The target is the flagellar biosynthesis repressor FlbT from Methylobacteriaceae.

Target sequence: MSKSNHTKAFIRKGEVFFLNGALIRAHDSVNVEIMISDTFLLPSQIVSEDTAVSHLKKAYYFIQQMLIEPGFRNQWQNRLDDSLTSLPTETKNIIQEAVKANELQKLLSMIRHETKVDARPLN

Starting nanobody, numbered sequentially along the chain: EVQLVESGGGLVQPGGSLTLSCAASGFTFSNHIAAWYRQAPGKKRELVAYIYNGRYIRYMKSVKGRFTISRDNAKNSVYLQMNSLRAEDTAVYYCAAFRLDSERKYWGQGTLVTVSS

Every structure and every effect on binding described here comes from computational prediction, and none is measured.

What does E103D do in the nanobody's CDR3?

Predicted affinity is about the same, so the starting design remains the parent, the best design so far and the base for each round. The glutamate rests against target P88, which the shorter aspartate only grazes. The negative charge is preserved, and the contact with the proline seems to be worth little.

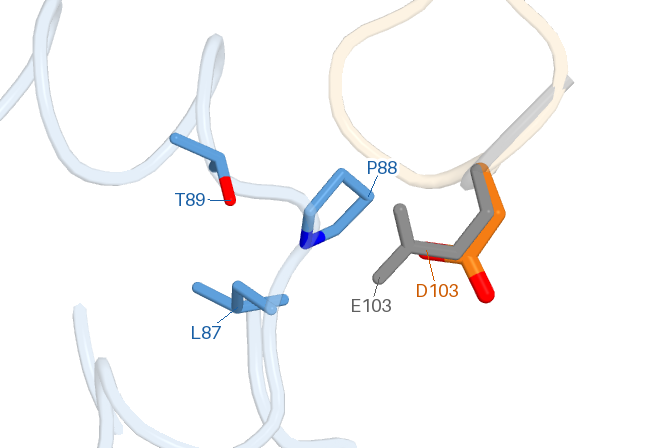
E103D beside target L87, P88 and T89, with the old side chain in gray, the new one in orange and target residues in blue. Throughout, dashed lines are the polar contacts of just the one model drawn; a bond that most other predictions lack is treated as absent in the text.

What happens with K105S, further along CDR3?

Predicted affinity is higher, and this variant becomes the parent. The lysine lies against target E90 and forms a salt bridge with it, whereas serine hardly reaches it. Elsewhere, binder I33 now meets target I94 and binder R99 settles against target E114, while binder Y37 loses its hydrogen bond to E90 and binder E103 leaves P88. Removing the long side chain may let the nanobody seat itself in a way that outweighs the lost salt bridge.

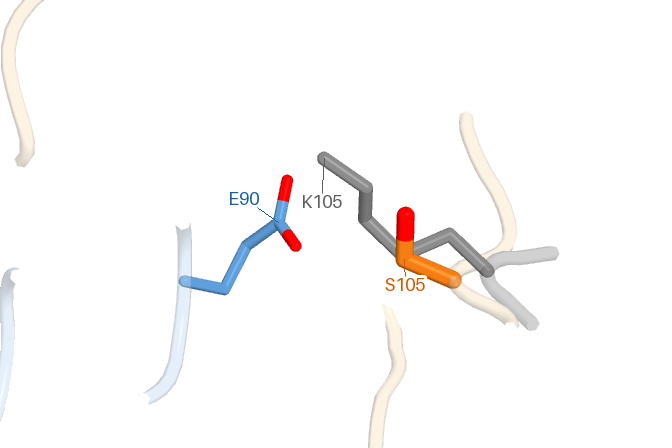
K105S with target E90.

How does the design respond to Y50L in CDR2?

The variant has lower predicted affinity than the parent. The tyrosine spans target I94 and M110, but leucine reaches only I94. Binder I33 also loses touch with both, and binder Y56 gives up its hydrogen bond to target S109, although the bond from binder Y37 to target E90 returns. The aromatic ring probably covers this hydrophobic surface more fully than leucine can.

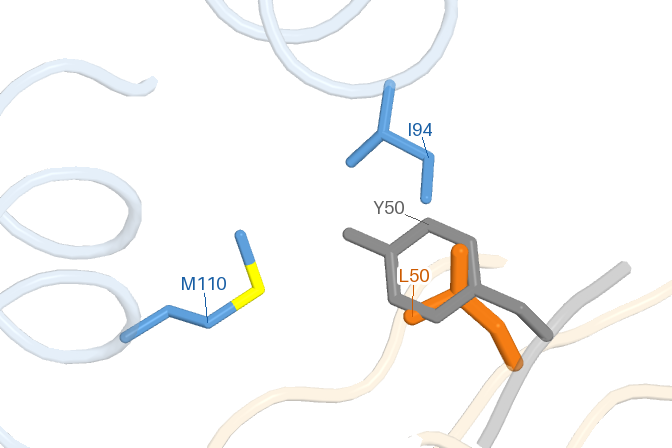
Y50L with target I94 and M110.

What is the effect of Y56I, also in CDR2?

Predicted affinity is far lower. In the parent, the tyrosine lies across target K106, S109 and M110 and forms a hydrogen bond with S109. The variant cannot be placed reliably on the target, so its contacts are unknown. Isoleucine has neither a broad ring nor a hydroxyl, and either loss could matter.

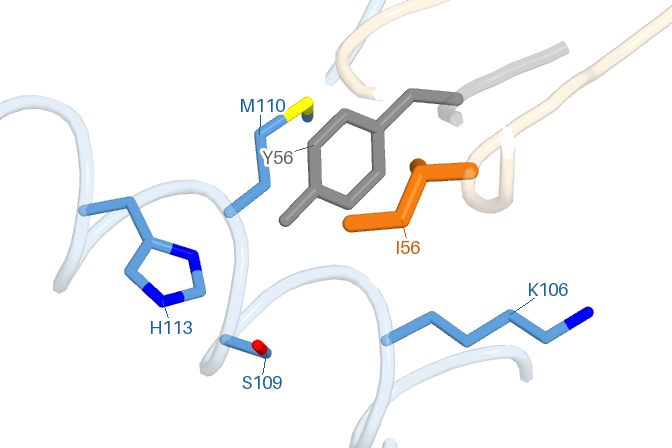
Y56I near target K106, S109, M110 and H113.

How does R99L in CDR3 compare with the parent?

It comes out far lower in predicted affinity. The arginine runs alongside target E114 and forms a salt bridge with it, while the leucine variant has no dependable bound arrangement to inspect. Leucine cannot pair with a carboxylate, which suggests that a positive partner for this acidic part of the target is important.

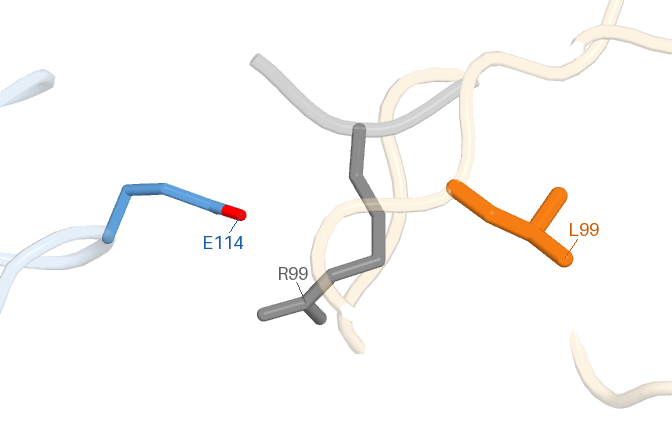
R99L, laid onto the parent's pose, with target E114.

What follows from Y52R in CDR2?

This round gives a much lower predicted affinity. The tyrosine contacts target M110 and H113 and donates a hydrogen bond to E114. Arginine could in principle pair with that glutamate, but the prediction settles on no trustworthy complex. A long, charged side chain may be hard to accommodate here, even with an opposite charge nearby.

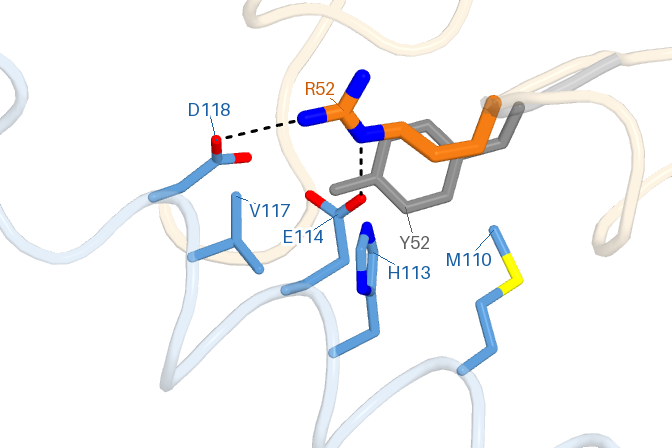
Y52R among target M110, H113, E114, V117 and D118.

What does L100K do in CDR3?

Predicted affinity falls far below the parent's. The leucine nestles among target L56, T91, I111 and E114, with a backbone hydrogen bond to T91. How the lysine variant would sit is uncertain. The likely difficulty is that a charged amine must shed water to enter a site lined by leucine and isoleucine, a cost that nearby E114 apparently does not repay.

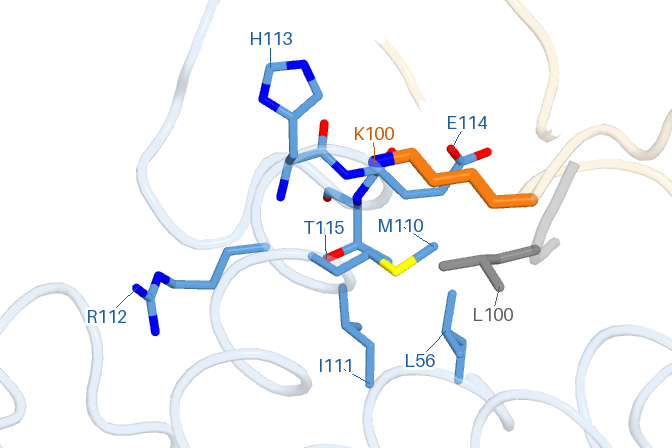
L100K, overlaid on the parent's pose, with target L56 and M110 through T115.

Back in CDR2, how does Y50I fare?

Its predicted affinity is lower, so the tyrosine stays. Like leucine, isoleucine holds on to target I94 but misses M110. Binder I33 again loses both of those residues, and the hydrogen bond from binder Y56 to target S109 again disappears. That differently branched side chains share this pattern strengthens the inference that the position needs tyrosine's reach, and that being hydrophobic is not enough.

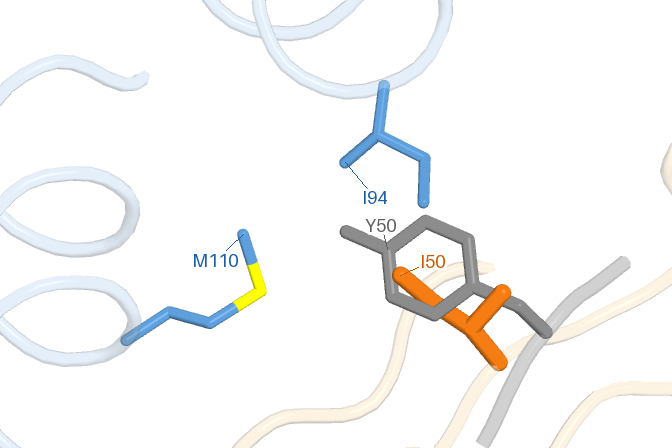
Y50I beside target I94 and M110.

Does R58K in CDR2 make a difference?

Predicted affinity is essentially unchanged, and the parent is kept. Lysine preserves the arginine's salt bridge with target E103 but not its contact with target E97. Binder S105 gains a hydrogen bond to target E90, while binder I33 and Y56 lose contact with target I94 and K106, respectively. The two basic residues appear interchangeable here, though so conservative a swap says little about other kinds of side chain.

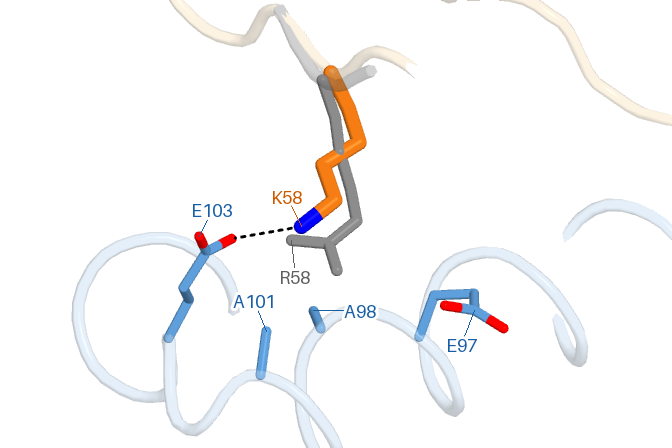
R58K with target E97, A98, A101 and E103.

What about I57E, at the neighboring CDR2 position?

The mutation lowers predicted affinity. The isoleucine only brushes target K106, and the glutamate makes no lasting contact with the target at all, so no salt bridge to that lysine emerges. Binder I33 also loses its contact with target M110. These small differences do not clearly explain the result.

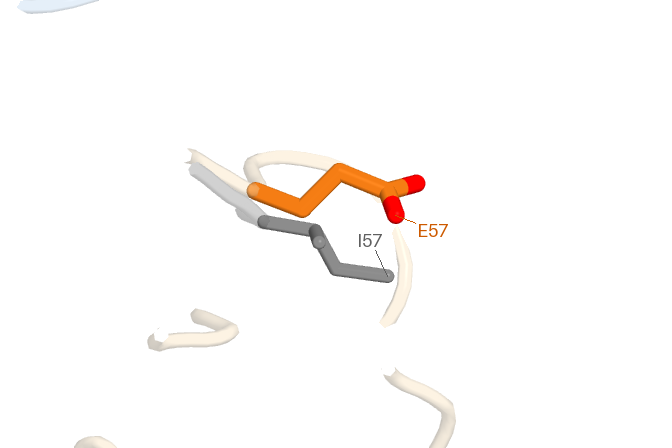
I57E, with no target residue close enough to be drawn.

How does R55L, in the same loop, affect the design?

Predicted affinity is lower than the parent's. Arginine and leucine alike make only glancing contact with target K106, so the contacts do not account for the drop. A residue at the fringe of an interface is not necessarily free to change.

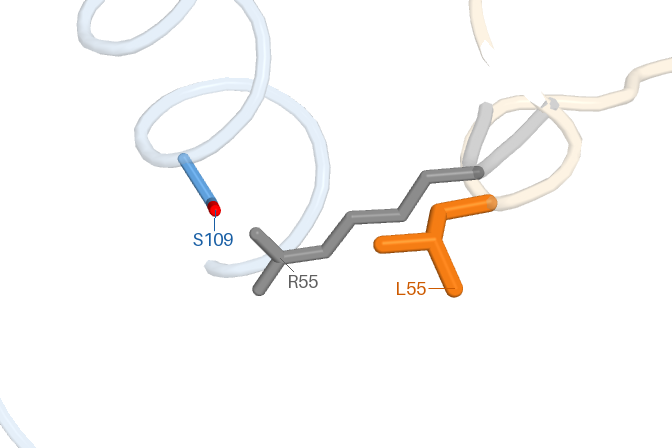
R55L near target S109.

What comes of L100V in CDR3?

The result is a far lower predicted affinity. The parent's leucine reaches target L56, T91, I111 and E114, whereas the valine variant yields no reliable picture of the complex. Valine is still hydrophobic, but it is shorter and branches closer to the backbone. Taken with L100K, this suggests that the site calls for both a nonpolar side chain and something like leucine's length and shape.

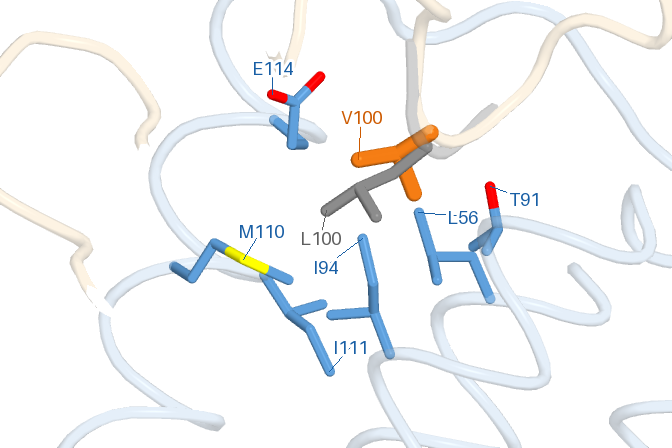
L100V among target L56, T91, I94, M110, I111 and E114.

What does Y52S do in CDR2?

Predicted affinity is higher, and Y52S joins K105S in the parent. Serine gives up the tyrosine's contacts with target M110 and H113, but it keeps a hydrogen bond to E114 and sits directly against that residue. Binder N53 gains a backbone hydrogen bond to E114 as well. Some contacts go, including that of binder I33 with target M110 and the hydrogen bond from binder Y56 to target S109. A small hydroxyl-bearing residue probably lets the loop close around the glutamate, which would also fit the poor showing of bulky arginine.

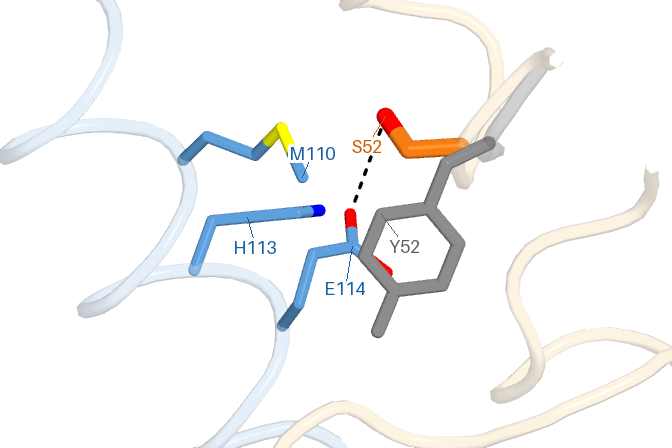
Y52S with target M110, H113 and E114.

On this parent, what is the effect of R58F in CDR2?

Predicted affinity is far higher, and the mutation is carried forward. The arginine lies against target E97, hydrogen-bonds to its backbone and forms a salt bridge with target E103. Phenylalanine trades those polar bonds for contact across target E97, A98, A101 and E103. In the framework, binder Y37 gains a hydrogen bond to target N93 and binder L47 meets target I94, while binder I33 and D101 leave target I94 and T115, respectively. Although the patch looks acidic, its alanines and the carbon stems of its glutamates seem to offer a good seat for a ring.

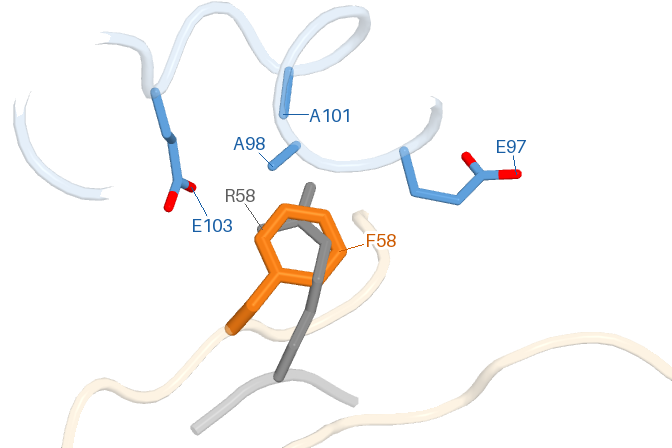
R58F beside target E97, A98, A101 and E103.

How does Y56L in CDR2 turn out?

It has lower predicted affinity than the parent. The tyrosine now rests on target S109, M110 and H113, whereas leucine touches K106, S109 and M110. Binder F58 shifts from target E97 and A101 toward K106, L107 and M110, and binder W107 loses a hydrogen bond to target E90. Together with Y56I, this suggests that the tyrosine helps position CDR2 in a way that aliphatic residues do not reproduce.

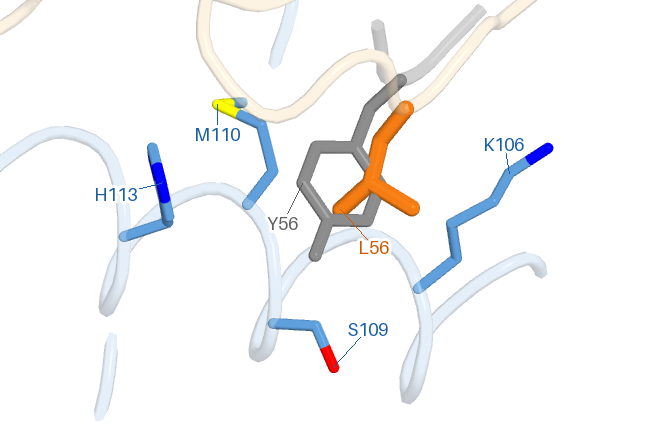
Y56L with target K106, S109, M110 and H113.

What happens when CDR2 carries F58N?

Predicted affinity is much lower. Where the ring covers target E97, A98, A101 and E103, asparagine only skims E103. Framework contacts suffer too, as binder M60 parts from target E97 and binder W107 loses its hydrogen bond to target E90. Simply removing the positive charge is therefore unlikely to explain the gain from R58F, and the broad nonpolar face is the more plausible cause.

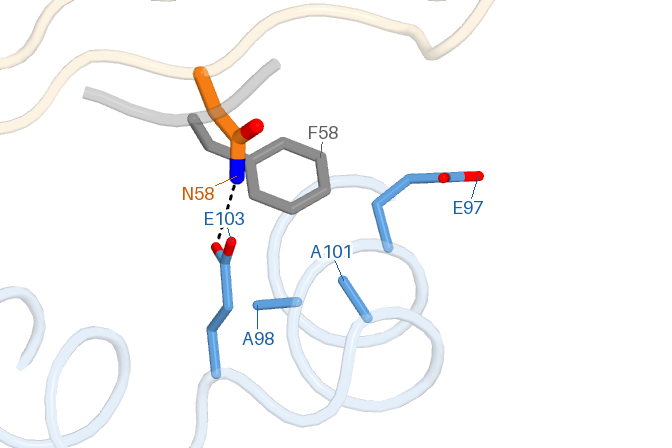
F58N near target E97, A98, A101 and E103.

And what of F98R in CDR3?

This variant is far lower in predicted affinity. Arginine keeps the phenylalanine's contacts with target E90 and I94, and even adds a salt bridge to E90 and a hydrogen bond to T91. Binder I33, L47 and Y50 also gain contacts, but binder Y37 loses its hold on target N93 and binder F58 leaves target E97. The cost may come from that rearrangement or from putting a charge beside hydrophobic I94. Extra polar bonds need not mean a better interface.

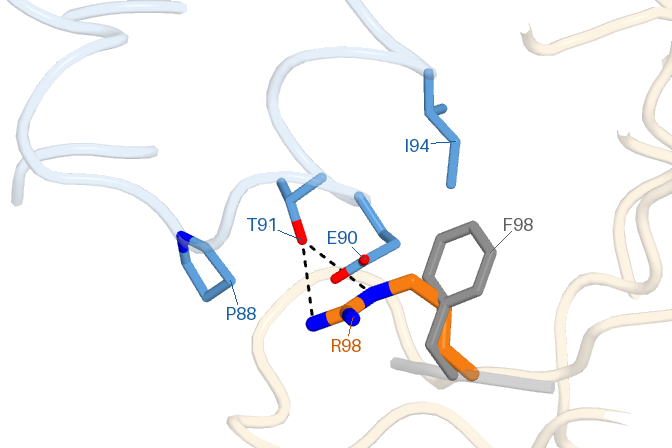
F98R with target P88, E90, T91 and I94.

How does S52R in CDR2 compare with the parent?

Predicted affinity is lower, so serine is retained. The serine touches target M110 and E114 and hydrogen-bonds to the latter. Arginine forms a salt bridge with E114, but binder N53 and G54 both lose their backbone hydrogen bonds to it, and gains elsewhere, such as binder I33 meeting target M110, do not compensate. The long side chain seems to hold the loop away from the glutamate, in keeping with the other rounds at this position.

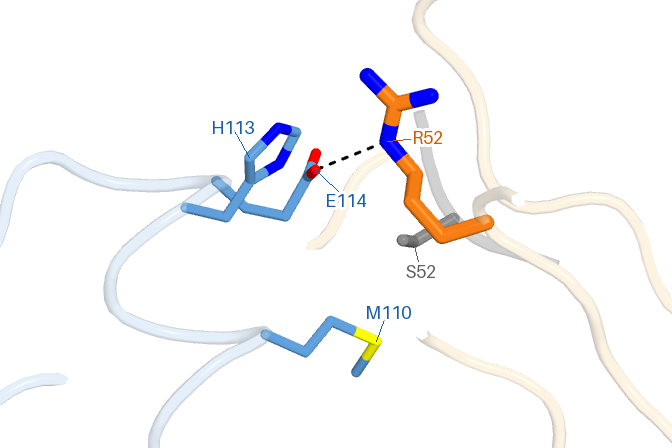
S52R beside target M110, H113 and E114.

What does I57K do in CDR2?

Predicted affinity stays about level, and the parent stands. Isoleucine and lysine make the same backbone hydrogen bond to target K106, and the loss of the bond from binder W107 to target E90 has little apparent effect. A contact made through the backbone may explain the tolerance. The lower predicted affinity of I57E, on an earlier parent, cautions that not every side chain will do.

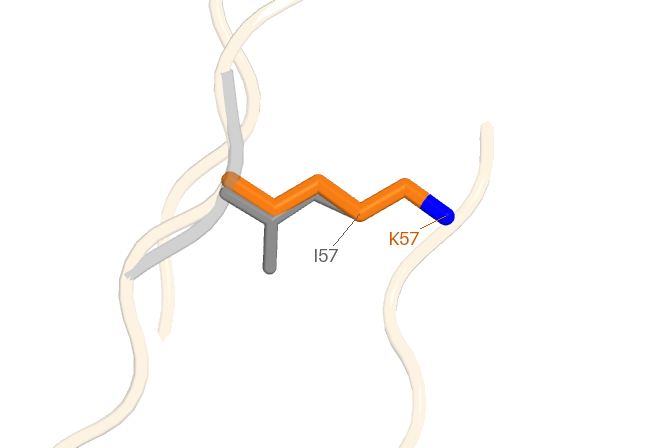
I57K, with no target residue near enough to be shown.

The best design of the series combines Y52S, R58F and K105S. Its predicted affinity is far higher than that of the starting nanobody, and its interface is modelled with confidence.

Final sequence: EVQLVESGGGLVQPGGSLTLSCAASGFTFSNHIAAWYRQAPGKKRELVAYISNGRYIFYMKSVKGRFTISRDNAKNSVYLQMNSLRAEDTAVYYCAAFRLDSERSYWGQGTLVTVSS

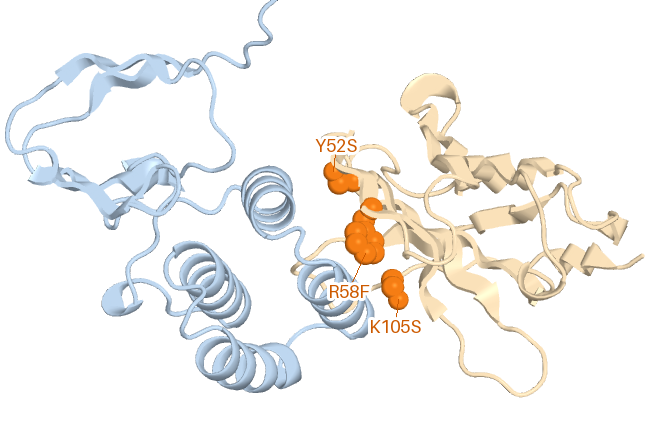
The whole final complex, with the target in pale blue, the nanobody in pale orange and the side chains that differ from the start as orange spheres.

Against FlbT, the predictions favor a binder that covers the nonpolar parts of a helical surface with well-fitted side chains. That means leucine at binder position 100, reaching target L56 and I111, and phenylalanine at 58, lying over target A98 and A101. They also favor tyrosine at 50 across target I94 and M110, tyrosine at 56 along target S109, M110 and H113, and phenylalanine at 98 against target E90 and I94.

The main polar anchor appears to be target E114, best served by a small serine at binder position 52 together with the backbone of N53 and G54. Serine is preferred to lysine at binder position 105. Arginine is preferred to leucine at 55 and 99, although neither arginine is a prominent contact in the final complex.

The predictions disfavor aliphatic replacements for the binder's tyrosines at 50 and 56, a shorter or charged residue at 100, a small polar one at 58, arginine at 52 or 98, and glutamate at 57. Above all, they discourage choosing a basic residue merely because a target glutamate is near: at positions 52, 58, 98 and 105, an uncharged side chain gives higher predicted affinity than one that forms a salt bridge.